The target was a DUF1499 domain-containing protein from Arthrobacter.

Target sequence: MTNMGNSKTLSLNVTSERARGRGELVVSAPAAALPGAVERAAPRLPGITLTGLWQERAEFAADMTWKSFGMSIVLSFEPVDAGTTRVLASSTPAVPTTMMDFGQSKAQLSEVLAAVAAEL

Starting nanobody, numbered sequentially along the chain: DVQLVESGGGLVQPGGSLRLSCAYSGSIDSIRIMDWYRQAPGKERELVAGIYSRIVTGADSTNYADSVKGRFTISRDSAKNTVYLQMNSLKPEDTAVYYCNALTIGDGQITYYWGQGTQVTVSS

Backbone model:
């Protein structure tokens, strides 16, 4: 039986400056599990497309819309130990001169990190 | 905090239908994912269906396990703060405890919440 009745909380550290975001999430999973989790998470994120996937890294593109900036998003999977991985995230606006994003970088990184975490 | 209460489980014959409900309350504005999972005796928990809600765009997406595509439908009634799982063409292999799960994003945290589960039994 699983512990499905228990709540679980993960610390999510996401910041942004000049429309460029950074994030970190530590998960209780081996680094080898991350590419599969990303592959399962990506179809669940409307408007965000997985554009590259490797053992240690994933890349996404978030579409530009009337309400949001287009962005490139990169995840890196850094092993902490055999059962624990640090997922490092960054985002960069699709238009390089963009300096304000009204919280969108933080929000989109949070969304991607949460979707991946949900697949582990 | 978010509270989740499942209902609607029961005993049904093969080919029958059930609708599960998951009522959610509390800090509900931070909910980004609402999922149904199931666990049959002796098996690992598995995702059945889910709704992901984008913060930035407001767009929703739904996804389904391959084993239930075309038979199950997840939906949400925001006025009633309830997520539904409509289960049609039920098979004995759908027998399991079904759990509602919510994932929230906020205040530097990702948090998962689980309901208590509701039993679905498909048998002659």

All structures and outcomes here came from a prediction model, not from experiments.

The first design carried Ile55→Phe, in the binder's CDR2, and was predicted to bind far more weakly than the starting nanobody. Ile55 had rested on Ala107 and Glu111 in a target helix. Phenylalanine kept the Ala107 contact and a backbone hydrogen bond to Glu111, but no longer packed against that glutamate, and the binder's Val56 also left Ala107. The ring may have fitted poorly among these neighbors, and the starting nanobody remained the current lead.

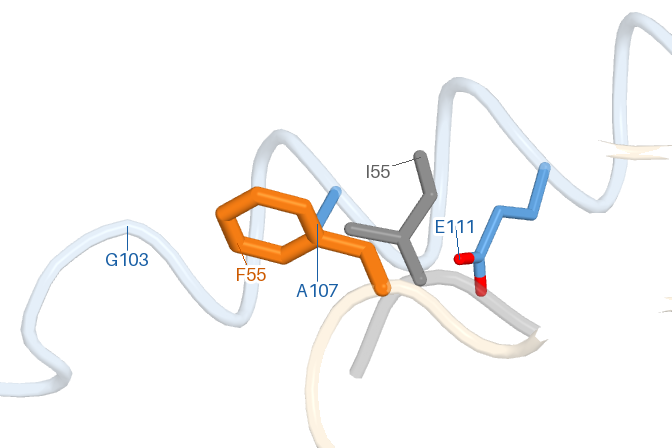
Ile55→Phe beside target Gly103, Ala107 and Glu111, with the old side chain in gray, the new one in orange and target residues in blue. Here and below, any dashes link polar atoms that lie close in one sampled model; the text follows the consensus of the predictions, so the two can differ.

With Arg54→Pro/Val56→Tyr/Gln109→Tyr, predicted affinity fell. In CDR2, Arg54 had formed a salt bridge with target Glu111 and hydrogen bonds to Gln108 and the Pro46 backbone, whereas proline only grazed Glu111. The binder's Tyr56 reached the target loop at Phe102 and Gly103 but gave up Ser68 and Gln108, while Tyr109 in CDR3 lay against target Thr9 as glutamine had. Losing the arginine's polar network was a plausible cost, though the edits were not separated.

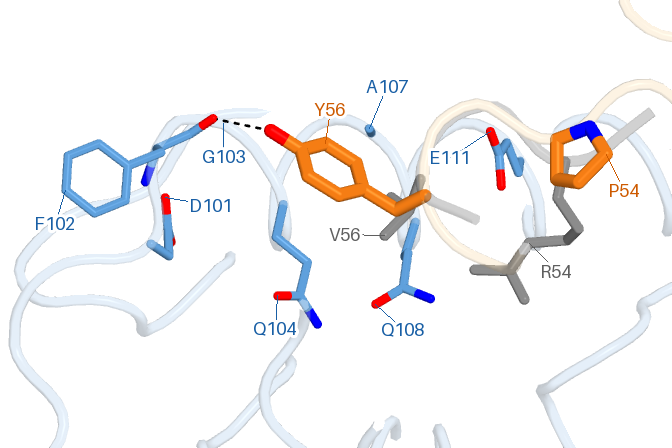
Val56→Tyr and Arg54→Pro near target Phe102, Gly103, Gln104, Ala107, Gln108 and Glu111.

Tyr112→Ile, in CDR3, scored above the current lead and replaced it. The tyrosine had touched target Lys8, Leu10, Ala117 and Ala118 and hydrogen-bonded to the backbone of both alanines. Isoleucine retained only the main-chain hydrogen bond with Lys8, so the contacts did not explain the gain. One possibility was that a β-branched residue, which favors an extended backbone, suited CDR3's pairing with this target strand.

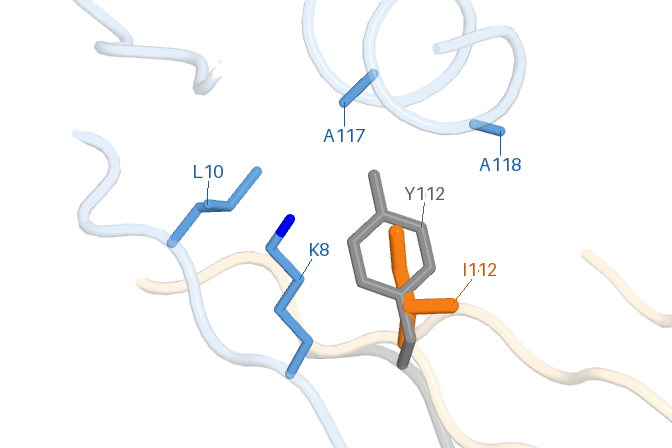
Tyr112→Ile with target Lys8, Leu10, Ala117 and Ala118.

Ile55→Phe was then made on the new lead, and the model rated it far less likely to bind. The binder residue again kept its backbone hydrogen bond to target Glu111, while its packing moved from Glu111 to Ala107. The isoleucine in CDR3 had evidently not made the ring any more acceptable in CDR2.

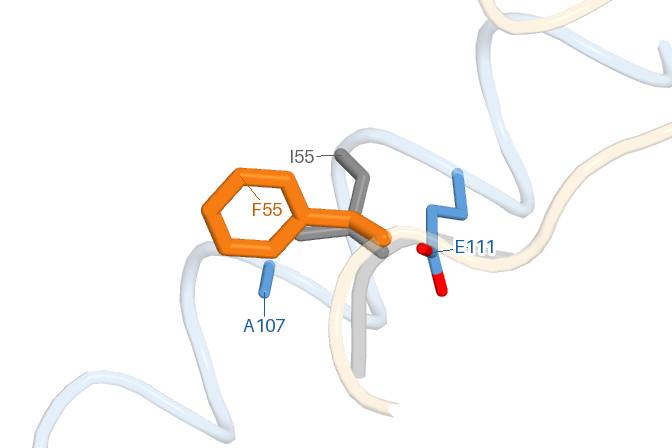
Ile55→Phe next to target Ala107 and Glu111.

The CDR1 edit Ile28→Thr left predicted affinity essentially unchanged. Neither side chain made lasting contact with the target, which probably explained why a hydrophobic residue could be exchanged for a polar one so freely. The edit was not carried forward.

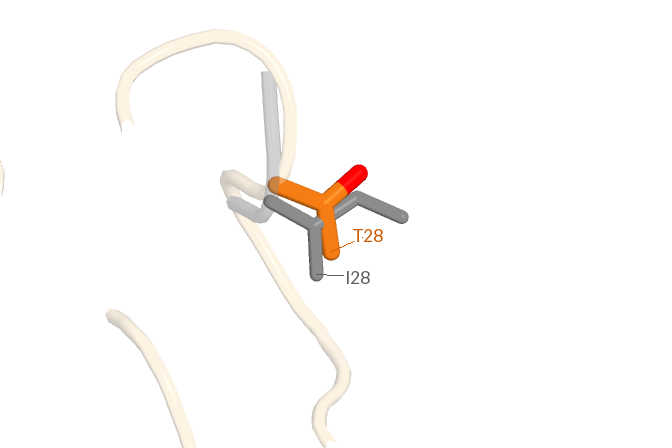
Ile28→Thr, with no target residue near enough to be drawn.

Tyr52→Arg, in CDR2, was computed to be strongly unfavorable. The tyrosine had lain against target Leu45 and Ala115 and hydrogen-bonded to the Glu111 backbone. Arginine instead sat against target Arg44, gaining a hydrogen bond to its backbone but bringing like charges together. The binder's Arg54 also lost its packing on Pro46 and Ile48 and its bond to Gln108. Repulsion and the loss of hydrophobic cover probably both contributed.

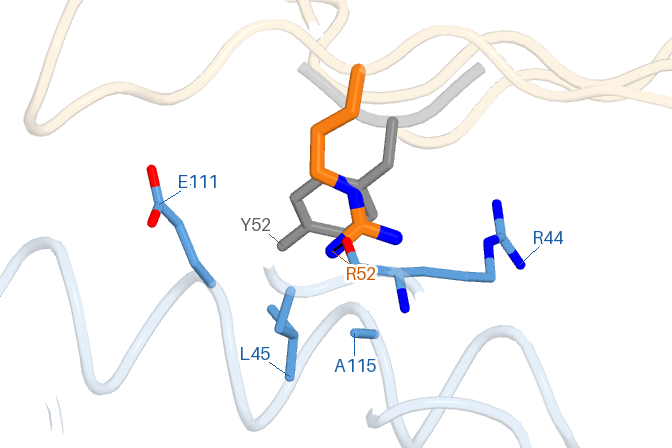
Tyr52→Arg among target Arg44, Leu45, Glu111 and Ala115.

The design with Ile33→Val/Leu103→Thr/Ile112→Arg scored far below the current lead. In CDR3, Leu103 had covered target Ala114 and Ala118, and the shorter, polar threonine made no stable contact. Arg112 kept the main-chain bond to target Lys8 and added packing and a hydrogen bond at Ala118, while position 33 in CDR1 was marginal to the interface before and after. Exposed alanines on a helix suit a nonpolar partner, so losing the leucine was a likely, though unproven, cause.

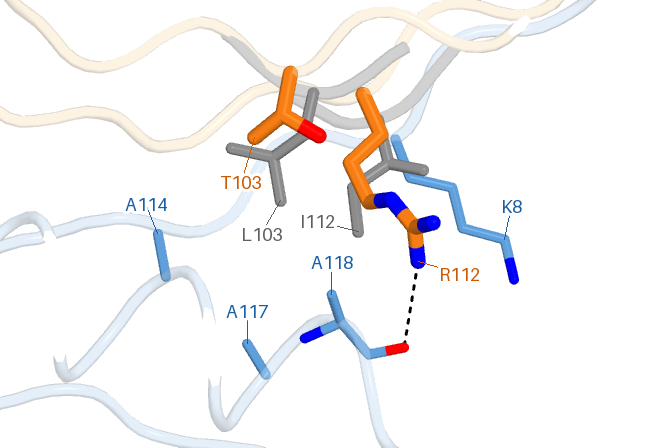
Ile112→Arg and Leu103→Thr with target Lys8, Ala114, Ala117 and Ala118.

Predicted affinity dropped sharply with Asp35→Ser in CDR1. The aspartate had formed a salt bridge with target Arg44, and the short, neutral serine had no steady partner. The binder's Tyr37 and Leu47 picked up contacts with Arg44, but CDR2 lost hydrogen bonds to target Glu111 and Gln108. As a lone edit, this suggested that the charge pair helped hold the wider interface in position.

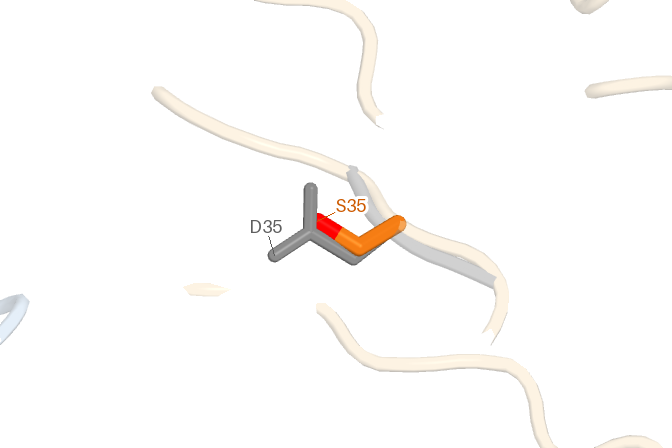
Asp35→Ser, with the old binder laid onto the new pose and no target residue close enough to show.

Asp35→Tyr/Val56→Tyr/Gly108→Lys made the design much less likely to bind, by the model. The binder's Tyr35 could lean on target Arg44 but could not replace the salt bridge. Its Tyr56 kept target Gln104 and Gln108 while losing Ala107 and a backbone bond to Glu111, and Lys108 in CDR3 preserved the main-chain bond to target Leu12. The result agreed with a need for an acid at binder position 35, although the other edits may have shared the cost.

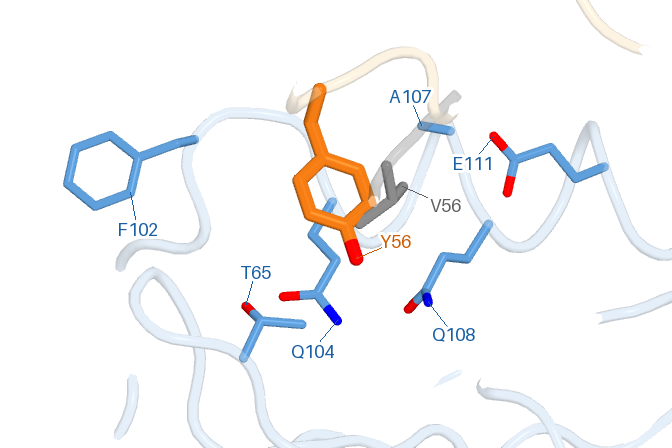
Val56→Tyr near target Gln104, Ala107, Gln108 and Glu111.

A conservative CDR3 edit, Ile105→Val, was predicted to bind more weakly than the current lead. Isoleucine had packed against Ser110 and Ala114 on the target helix, whereas valine, one carbon smaller, only brushed these and Leu12. The extra reach seemed necessary to fill the space between the target's helix and strand.

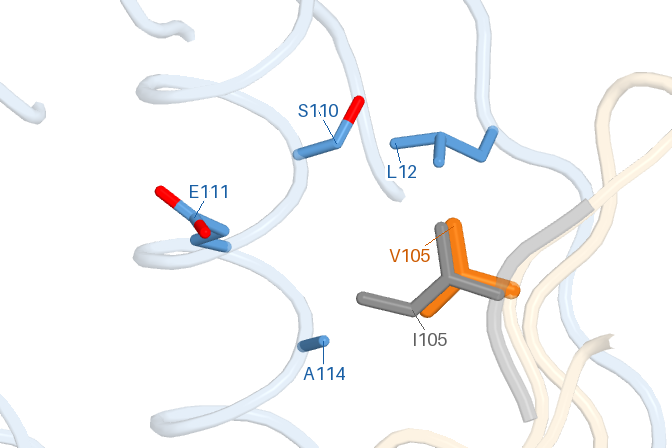
Ile105→Val with target Leu12, Ser110, Glu111 and Ala114.

For Tyr52→Met/Ile55→Phe/Gly106→Leu, predicted affinity rose, and this design became the current lead. The binder's Met52 kept target Leu45 and packed on Glu111, giving up the tyrosine's hydrogen bond and its Ala115 contact. Phe55 now lay across target Gly103, Gln104 and Ala107, while position 106 in CDR3 stayed clear of the target. Elsewhere, the binder's Ile33 reached Ala114, its framework Tyr37 bonded to the Ala118 backbone, and its Arg54 traded packing on Pro46 and Ile48 and a bond to Gln108 for contact with Leu45.

Because phenylalanine had twice been unfavorable alone, its effect apparently depended on the accompanying edits. The flexible methionine may have let CDR2 settle differently, but neither it nor Leu106 was tested separately.

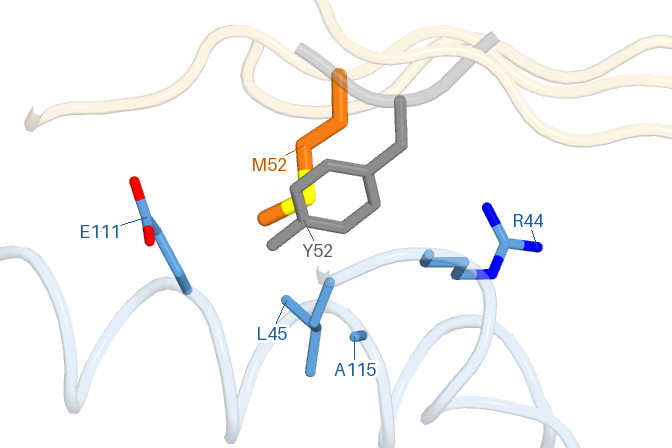
Tyr52→Met among target Arg44, Leu45, Glu111 and Ala115.

Phe55→Ile/Thr57→Ser/Ile112→Tyr, which restored two starting residues, scored below the current lead. The binder's Ile55 kept target Ala107 but did not reach Gly103 or Gln104, and Ser57 in CDR2 gained a backbone hydrogen bond to target Lys67. Tyr112 touched target Asn6 and bonded to the Ala117 backbone, but lost the main-chain pairing with Lys8. Either reversion could have accounted for the decline, and the serine's share was unknown.

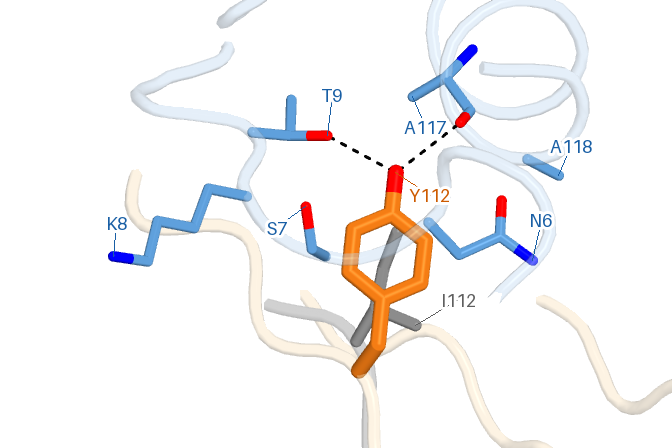
Ile112→Tyr near target Asn6, Lys8, Ala117 and Ala118.

The combination Phe55→Lys/Thr57→Ser/Tyr113→Phe was computed to be highly unfavorable. The binder's Lys55 held the backbone bond to target Glu111 but none of the ring's packing. Ser57 made no lasting contact, and Phe113 in CDR3 rested on target Ser7 just as tyrosine had. The clearest local loss was therefore at position 55, where a charged, flexible chain probably made a poor cover for the flat patch around target Gly103 and Ala107.

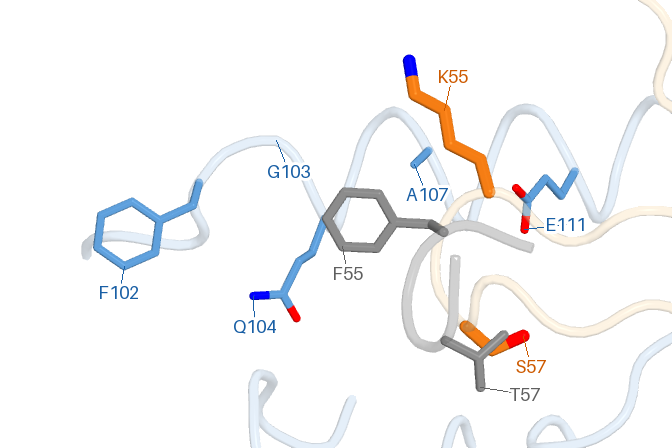
Phe55→Lys and Thr57→Ser, with target Gly103, Gln104, Ala107 and Glu111.

With Gly108→Asn/Ile110→Thr/Thr111→Asn, all in CDR3, the binder was far less likely to bind, by the model. No reliable pose emerged, so the new contacts could not be read. In the current lead, binder Gly108 and Ile110 had paired with the backbone of target Leu12 and Leu10, and Thr111 had hydrogen-bonded to Thr9. The Ile110 side chain had also nestled against target Leu10, Leu12 and Ala117. A polar residue in that hydrophobic site may have undone the pairing, but no single edit could be blamed.

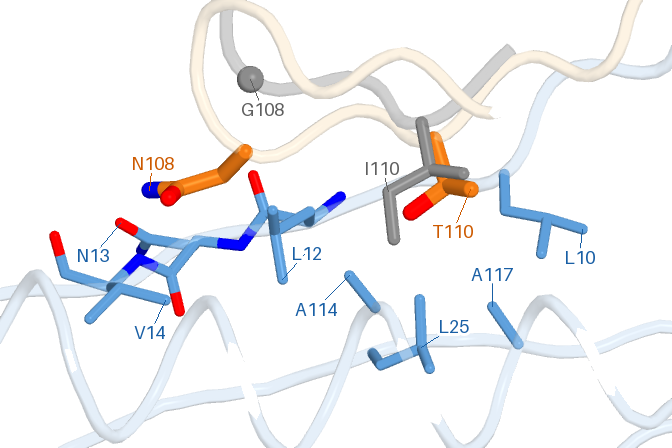
Ile110→Thr and Gly108→Asn, laid onto the earlier design's pose, near target Leu10, Leu12, Leu25, Ala114 and Ala117.

Ile112→Trp lowered predicted affinity. Tryptophan kept the main-chain bond to target Lys8 and added packing on Lys8, Leu10 and Ala117. However, the binder's Ile33, Tyr37 and Leu103 lost their respective contacts with target Ala114, Ala118 and Ala117. Like tyrosine, the larger ring touched more of the target yet fared worse than isoleucine, perhaps because it kept neighboring residues from settling on the helix.

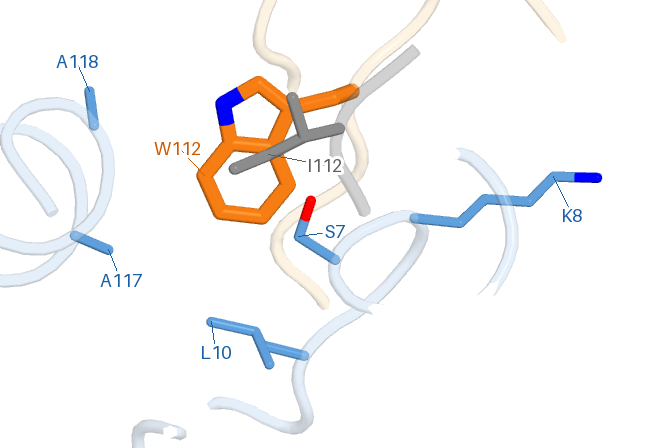
Ile112→Trp with target Ser7, Lys8, Leu10, Ala117 and Ala118.

The design carrying Tyr113→Thr scored about level with the current lead and was not adopted. The tyrosine, at the end of CDR3, had packed on target Ser7, which threonine scarcely reached. That contact at the start of the target strand seemed to contribute little.

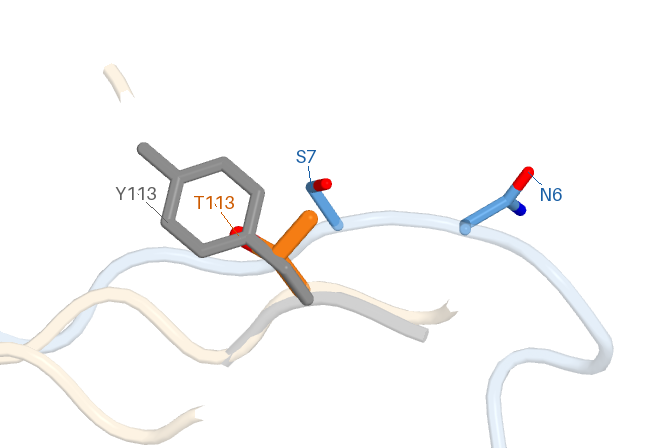
Tyr113→Thr beside target Asn6 and Ser7.

Ile33→Leu/Phe55→Gln/Thr111→Ser was predicted to bind much more weakly. The binder's Leu33 lost isoleucine's contact with target Ala114, while Ser111 preserved the hydrogen bond to target Thr9. Gln55, like lysine before it, kept only the backbone bond to target Glu111. The binder's Val56 moved onto Ala107 and Gln108, apparently without making up for the packing lost at positions 33 and 55.

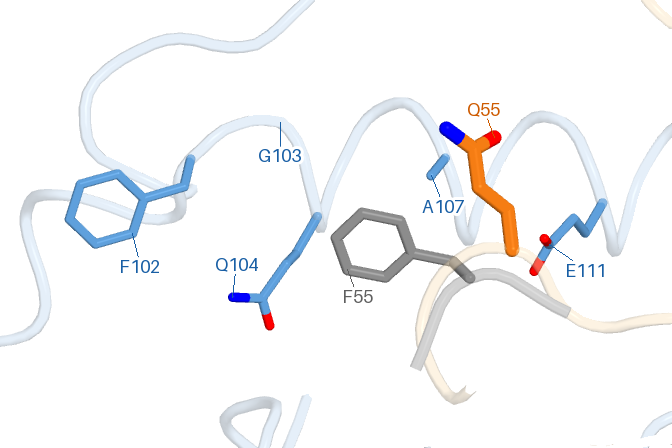
Phe55→Gln near target Gly103, Gln104, Ala107 and Glu111.

Phe55→Asn, made alone, brought a large fall in predicted affinity. The small polar side chain left target Gly103, Gln104 and Ala107 uncovered, and even the backbone bond to Glu111 faded to a slight contact. This isolated the position and supported the inference that, alongside the binder's Met52 and Leu106, the ring had become an important part of the interface.

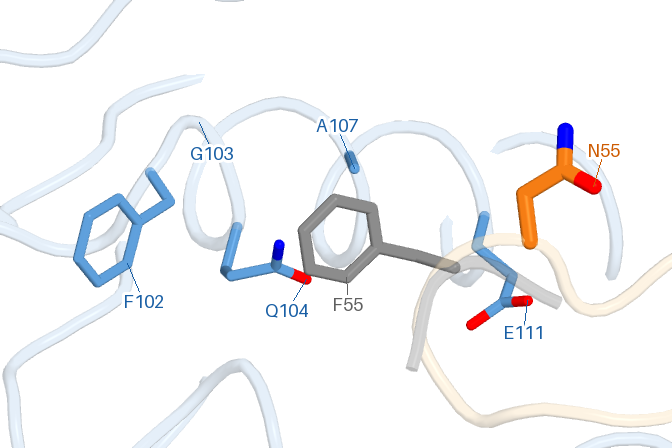
Phe55→Asn near target Gly103, Gln104, Ala107 and Glu111.

The best design overall carried Tyr52→Met/Ile55→Phe/Gly106→Leu/Tyr112→Ile. It scored far above the starting nanobody, and its interface was predicted with confidence.

Its sequence: DVQLVESGGGLVQPGGSLRLSCAYSGSIDSIRIMDWYRQAPGKERELVAGIMSRFVTGADSTNYADSVKGRFTISRDSAKNTVYLQMNSLKPEDTAVYYCNALTILDGQITIYWGQGTQVTVSS

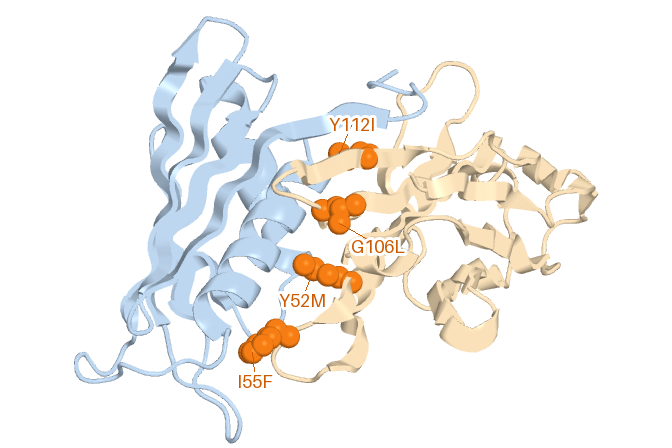
The whole final complex, with the target in pale blue, the binder in pale orange and side chains that differ from the start as orange spheres.

The predictions favored a binder whose CDR3 paired with the target strand, using the backbone of positions 108, 110 and 112 against target Leu12, Leu10 and Lys8. At binder position 112, compact isoleucine was preferred to a large aromatic, and at 105 isoleucine was preferred to valine. Nonpolar Leu103 and Ile110 covered the target's helix alanines and strand leucines, and combinations that made either one polar scored far lower.

Around target Arg44, the model favored an acid at binder position 35 and disfavored a positive charge at 52, where tyrosine or methionine could cover target Leu45. The binder's Arg54 supplied the salt bridge to target Glu111 and appeared worth keeping, though it was only replaced in combination. Position 55 called for a hydrophobic side chain: isoleucine beside Tyr52, or phenylalanine together with Met52 and Leu106. Binder positions 28 and 113 tolerated threonine. The changes to avoid, by these predictions, were polar or charged residues at 55, loss of the acid at 35, smaller side chains at the hydrophobic CDR3 contacts, and aromatic bulk added without regard to its neighbors.